Minibinder variants against a thioredoxin domain-containing protein

The target was a thioredoxin domain-containing protein from Cyanobacteriota.

Target sequence: MNRPGSLRTLLLVGLSTTVALFSGASATAGGGLGSPSESSSPHVGQPLKPSGPEQLALSEHLRRRGAQFYGAWWCPACFQQKNLFGQEAGNRLPYVECDKTDAGRARCQAAGILGYPTWDLPGKPRLEGVQTLEELKAWSEYGKAPAAR

Starting minibinder: GLKQQVEEQMEKVMDKLEETGDFSDPEVLKLFRELLDKTYAYKEQKYGVYVFFSVDALSDEELEALMKHFLANL

Here is the predicted structure of the unmutated complex.
């Protein structure tokens, strides 16, 4: 009872409040695919600046195409990647956590993820490392009308 | 081993942060950069993954934001 581990206790308290957000933390849009907390969580960090229109449009395009953004919560490059999108667009990226739960680790191993960050899109070669917005646009065929069909 | 080095470096970061009360303190940020380097080595060894990253590419403001996130998600 005598000596609380003050910094350790603060971390545990933060974890408890995160669990409390479990029921409503993110209004998962239908395109979110994952659990509400995983798809909209700032697991790799909070971007520094608000998103602009191009960042928002690209994030939406990537989600609609079924792209996946693999990373780990401790990964600074994954944070850099998210930060390029700004706050709103970055928080809506189709993020997959590879190193917080056994299920996430298994998913990323089964997908053959060799490093972080990694972008994956069916029919395209994977991209490894931080990508510019222009590179992601080209890779995902942004601005091409893919399938009003 | 590497896990113990990460834990010891984490303690240094937390101790300095408690001492200064300042996430933007230059010594706190320096210790946190070292923590990131040790964390990479440990995770790469344990899981066979690679982090495509240079710590020098992050601004101090980005490091501060990442540190708050890192400490909240252990």
């Amino acid at each position: 009872m005598n000596r609380p581990g003050s910094l350790r206790t603060l971390l545990l308290v933060g974890l408890s409040t995160t669990v409390a957000l479990f029921s409503g933390a993110s209004a998962t849009a239908g395109g979110g695919l994952g659990s509400p907390s995983e798809s909209s969580s700032p697991h790799v960090g909070q971007p520094l600046k608000p998103s602009g229109p191009e960042q928002l449009a690209l994030s939406e395009h990537l989600r609609r195409r079924g792209a996946q953004f693999y990373g780990a919560w401790w990964c600074p490059a994954c944070f850099q990647q998210k930060n390029l999108f700004g706050q709103e667009a970055g928080n809506r990226l189709p993020y997959v956590e590879c190193d917080k739960t056994d299920a996430g680790r298994a998913r990323c191993q089964a997908a053959g993820i060799l490093g972080y960050p990694t972008w994956d899109l069916p029919g395209k070669p994977r991209l490894e490392g931080v990508q510019t917005l222009e590179e992601l646009k080209a890779w995902s065929e942004y601005g091409k009308a893919p399938a009003a069909r | 081993g590497l896990k113990q080095q990460v834990e010891e470096q984490m303690e240094k970061v937390m101790d300095k942060l408690e001492e200064t009360g300042d996430f933007s303190d230059p010594e706190v940020l320096k210790l946190f950069r070292e923590l990131l380097d040790k964390t990479y080595a440990y995770k790469e060894q344990k899981y066979g993954v690679y982090v495509f990253f240079s710590v020098d590419a992050l601004s101090d403001e980005e490091l501060e934001a990442l540190m708050k996130h890192f400490l909240a998600n252990l």

Every structure and every effect on binding described here was computed, not measured in an experiment.

The first step, E18→Y in helix 1 of the binder, left computed binding about level with the reference, meaning the best design so far and at this point the starting one. Neither the glutamate nor the tyrosine kept up a contact with the target, so the aromatic ring apparently had nothing to settle against. The edit was not carried forward.

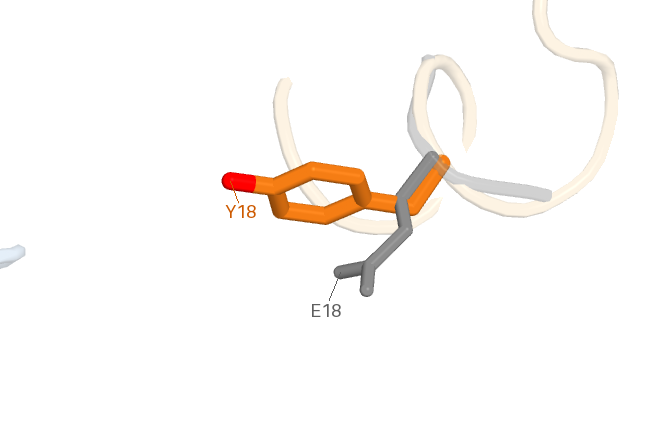
E18→Y, with the old binder laid onto the new pose, the old side chain in gray and the new one in orange; target residues, blue in the close-ups, are too distant to appear here. Only one of the repeated predictions is pictured each time, with dashes for its possible hydrogen bonds; the text counts only contacts that most of the models share.

L74→Q, at the binder's C-terminus, scored above the reference and replaced it. The leucine had rested against target L11, whereas the glutamine only grazed target W73. Binder L58 also lost its contact with target Q80, and binder H69 its hydrogen bond to the backbone of target P42. A polar residue may suit a chain end better than a hydrophobic one, but the contacts did not explain the gain.

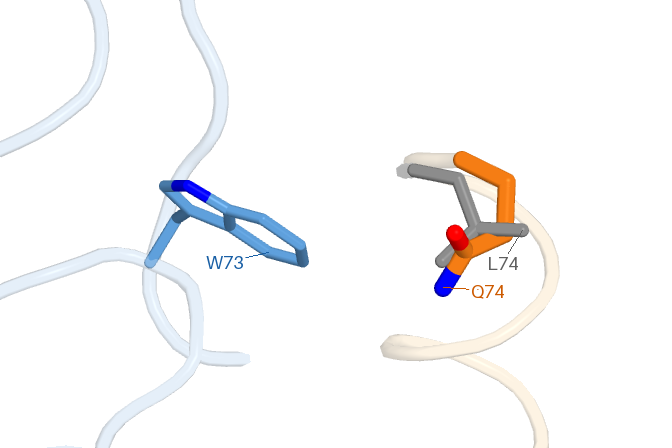
L74→Q beside target W73, with the old binder laid onto the new pose.

M14→Y in helix 1 was predicted to be harmless but no help. The methionine had brushed target R8, and the larger tyrosine lay against target L11. This added contact near the target's N-terminus seemed to count for little, and the reference kept M14.

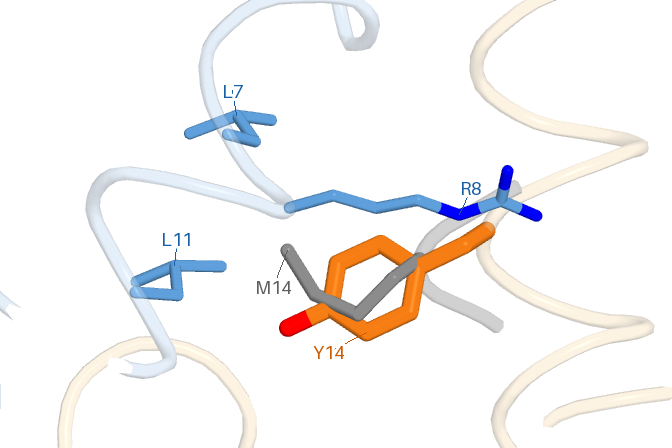
M14→Y with target L7, R8 and L11.

With F23→S, in the loop after helix 1, computed binding stayed about the same. Neither residue had a lasting contact with the target, yet the pose shifted: binder V55 met target P76, binder L58 returned to target Q80, and binder H69 formed a hydrogen bond to the backbone of target G45. These extra contacts brought no net advantage, and the edit was set aside.

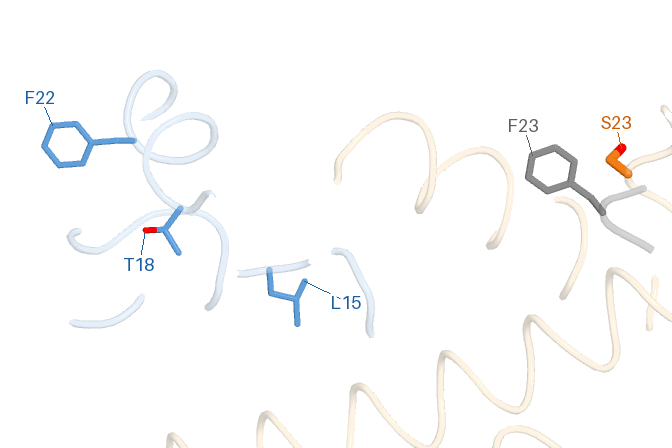
F23→S with target L15, T18 and F22.

L36→V in helix 2 was expected neither to help nor to hurt. The valine sat against target P76 as the leucine had, which suggested that either aliphatic side chain could supply enough nonpolar surface for the proline ring. The reference was unchanged.

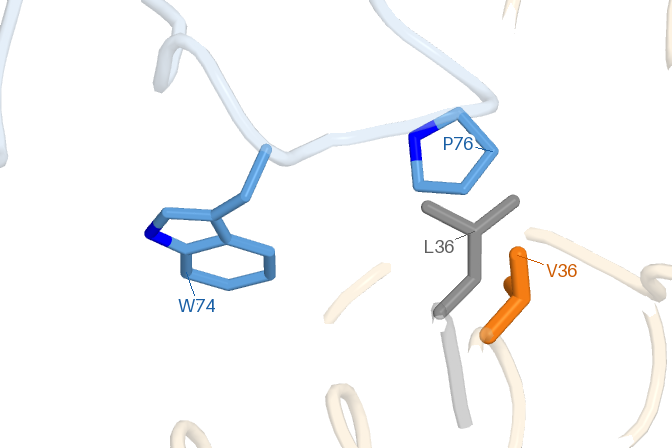
L36→V with target W74 and P76.

The next step, Y50→V in the loop between helices 2 and 3, scored about level with the reference. Before and after the edit, the backbone at this position was hydrogen-bonded to the backbones of target L114 and Y116. Such pairing does not need an aromatic ring, which probably explained why a much smaller side chain was tolerated. The valine was not retained.

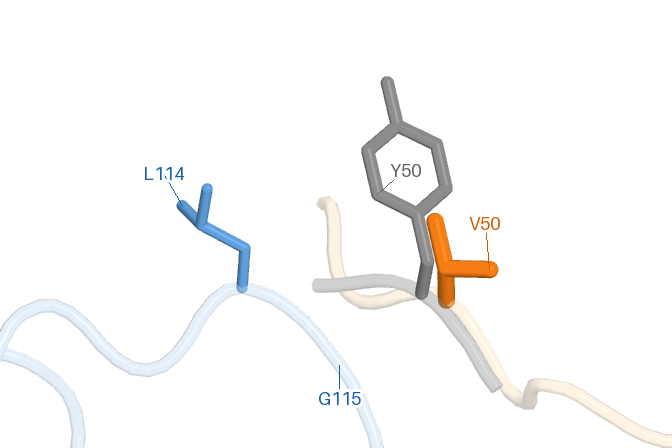
Y50→V with target L114 and G115.

Computed binding went down with A65→L in helix 3. The alanine had been in light contact with target Q46, L48 and F79. The leucine variant could not be placed on the target with confidence, so its contacts were unknown. A larger side chain may have crowded the space between the helix and those target residues, though that remained a guess without a reliable structure. The reference kept A65.

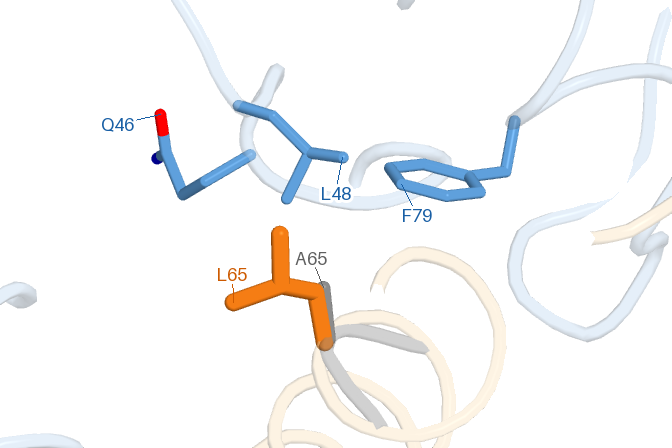
A65→L with target Q46, L48 and F79, the variant laid onto the earlier design's pose.

Y50→H and F53→G, made together in the loop between helices 2 and 3, were predicted to be helpful, and the pair entered the reference. The histidine preserved the backbone hydrogen bonds to target L114 and Y116. The phenylalanine had covered target P76, A77 and Q80, while the glycine only just reached A77. The pose shifted, bringing binder L58 against target P76 and Q80 and binder M14 against target L11. Binder V49 lost contact with target L114, and binder H69 lost its hydrogen bond to the backbone of target W73.

Removing a bulky ring and adding glycine's flexibility may have let the loop resettle, with binder L58 taking over part of the vacated surface. Neither edit was tested alone, however, so the gain belonged to the pair.

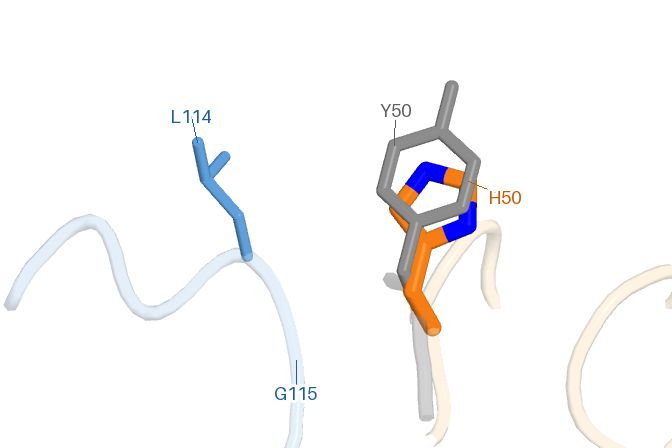
Y50→H with target L114 and G115.

L66→F in helix 3 scored far above the reference and was carried forward. The leucine had touched target P76 and F79. The phenylalanine kept those contacts and extended to target W74 and C75. Elsewhere, binder Y47 came against target D99, and binder H69 regained its hydrogen bond to the backbone of target W73. The broad, flat ring probably filled this largely nonpolar site more completely, and aromatic rings generally fit well against proline and other aromatics.

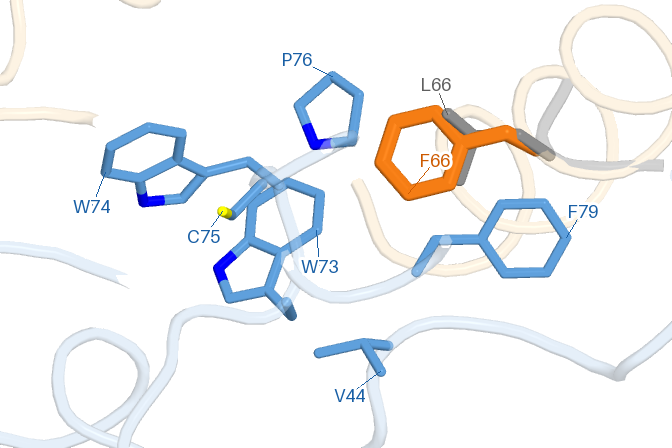
L66→F among target V44, W73, W74, C75, P76 and F79.

At the same position, F66→I sent computed binding sharply down. The isoleucine held on to target P76 and F79 but no longer reached W74 or C75, and binder E62 lost its hydrogen bond to target N83. Like leucine, this smaller aliphatic side chain covered only part of the site, suggesting that hydrophobic character alone was not enough. The reference kept F66.

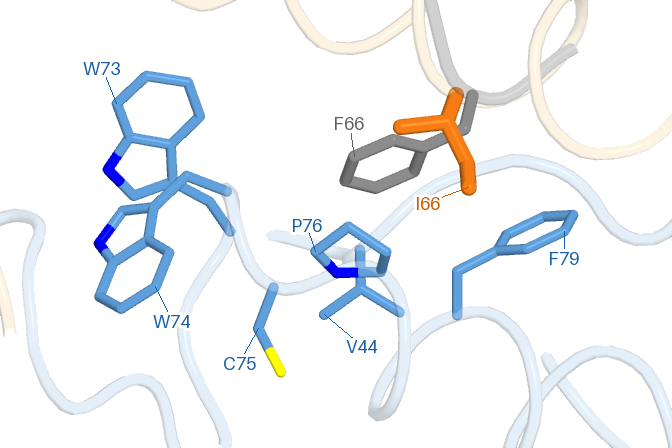
F66→I among target V44, W73, W74, C75, P76 and F79.

F66→W was predicted to be very harmful and was not kept. The tryptophan contacted target W74, C75, P76 and F79, as the phenylalanine had, and added a hydrogen bond to the backbone of target V44. Binder L58 gained a contact with target F79, while binder T39 came away from target W74. These changes did not readily account for so large a drop. The double ring may have been too bulky to fit without disturbing its surroundings, which would make phenylalanine the closest match in size and shape among the residues tried.

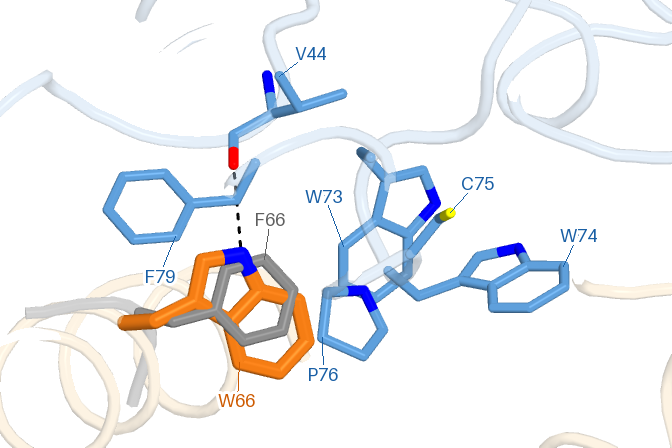
F66→W among target V44, W73, W74, C75, P76 and F79.

Computed binding went up with Y40→I in helix 2, and this variant became the reference. Both side chains lay against target W74 and P76, so no new partner explained the improvement. The compact, wholly nonpolar isoleucine may simply have fitted beside the indole and proline rings more comfortably than the long tyrosine with its hydroxyl.

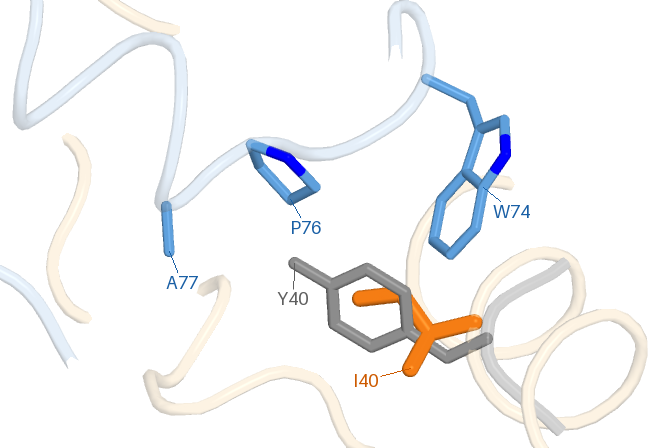
Y40→I with target W74, P76 and A77.

K43→V in helix 2 and F70→W in helix 3 together scored far below the reference, and neither was retained. The valine still touched target W74 and also met target F22, but the lysine's salt bridge to target D99 was gone. The tryptophan at binder position 70 lay against target W73 and W74, as the phenylalanine had. Binder I40 lost contact with target W74, and binder Y47 with target D99 and R105, so helix 2 appeared to sit less snugly. The short, branched valine, the larger ring or their combination could have been responsible.

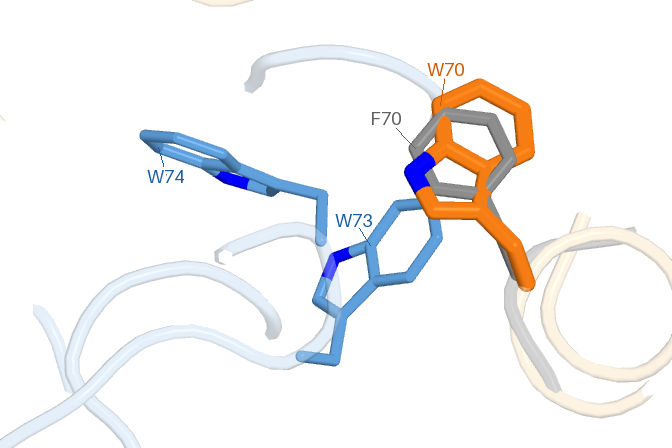
F70→W with target W73 and W74, the old binder laid onto the new pose.

E7→F in helix 1 made little difference to computed binding and was left out. The glutamate had no stable partner, whereas the phenylalanine rested on target P4 and R8. As at binder position 14, a new contact with the target's N-terminal stretch gave no evident benefit.

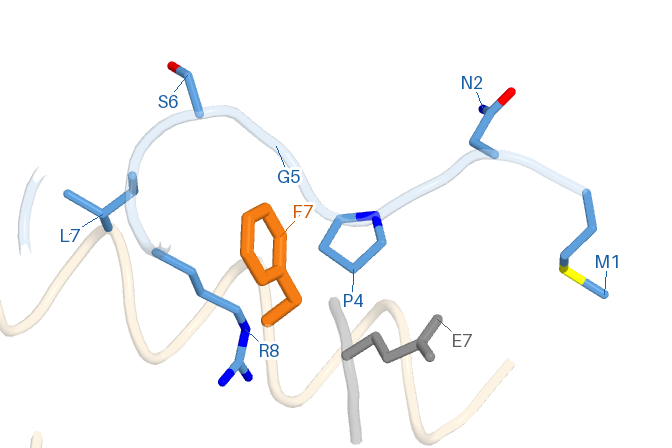
E7→F with the target's N-terminal residues, including P4, L7 and R8.

K43→M was predicted to be harmless, with no gain, so the reference kept its lysine. The methionine stayed against target W74 but could not form the salt bridge to target D99. Binder A65 gained a contact with target F79, while binder T39 lost target W74 and binder H69 lost target H43. The charge thus seemed dispensable when a long, flexible side chain still lay along the tryptophan. Loss of the salt bridge alone was therefore an unlikely cause of the drop with K43→V and F70→W, although this step could not tell those two edits apart.

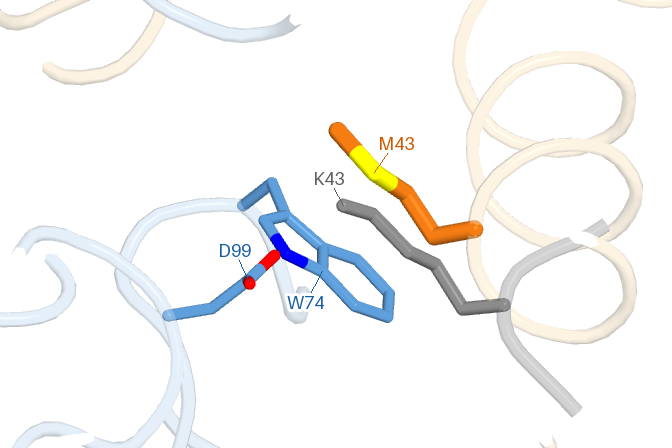
K43→M with target W74 and D99.

E11→Q and E18→F, both in helix 1, together scored about the same as the reference. Neither position held a contact with the target before or after, which fitted the lack of response to removing two negative charges. The pair was not carried forward.

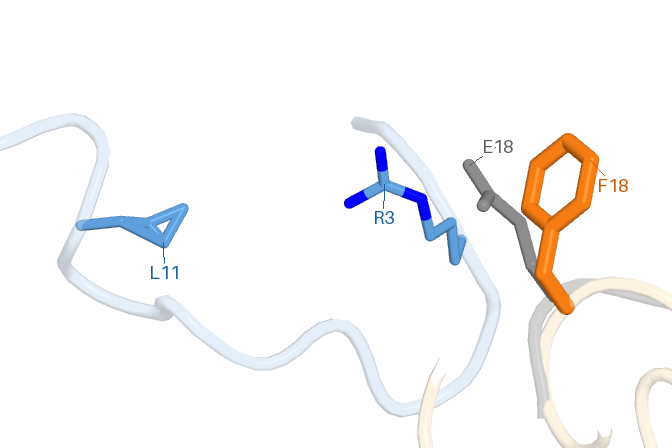
E18→F with target R3 and L11.

The best design overall was the reference established by Y40→I, which also carried Y50→H, F53→G, L66→F and L74→Q. It scored far above the starting design, and its interface was predicted with confidence.

Final minibinder: GLKQQVEEQMEKVMDKLEETGDFSDPEVLKLFRELLDKTIAYKEQKYGVHVFGSVDALSDEELEAFMKHFLANQ

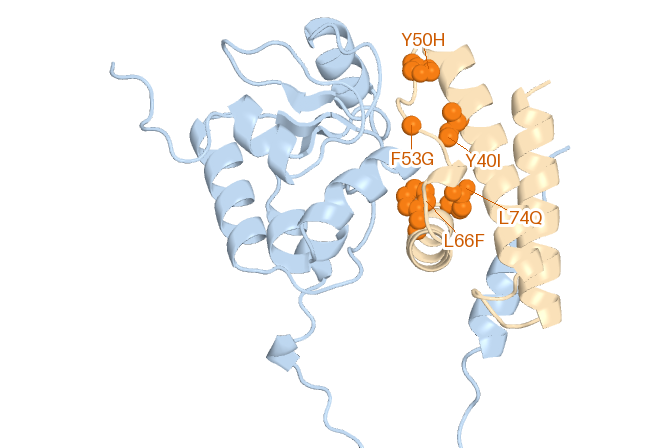
The whole final complex, with the target in pale blue, the binder in pale orange and the side chains that differ from the start as orange spheres.

The predictions favored a binder that covered target W73, W74, C75, P76 and F79 with closely fitting nonpolar side chains from helices 2 and 3. The clearest preference was for phenylalanine at binder position 66, far ahead of leucine, isoleucine and tryptophan. On helix 2, isoleucine was preferred to tyrosine at 40, leucine and valine both served at 36, and lysine and methionine both served at 43. Binder T39, V51 and F70 also lay against target W74, though none was edited alone.

Beside this core, the modelled binder paired the backbone of loop positions 50 and 52 with the target backbone around L114 and Y116. The side chain at 50 could vary, and histidine there was favored in combination with glycine at 53. Binder E62, H69 and N73 supplied hydrogen bonds to target N83, the W73 backbone and K100 respectively, although their individual worth was untested. Glutamine was preferred to leucine at the binder's C-terminus.

The predictions argued against replacing binder F66 with a smaller aliphatic or a larger aromatic residue, enlarging A65 to leucine, or combining valine at 43 with tryptophan at 70. Aromatic residues added to helix 1 were not expected to help, even when they reached the target.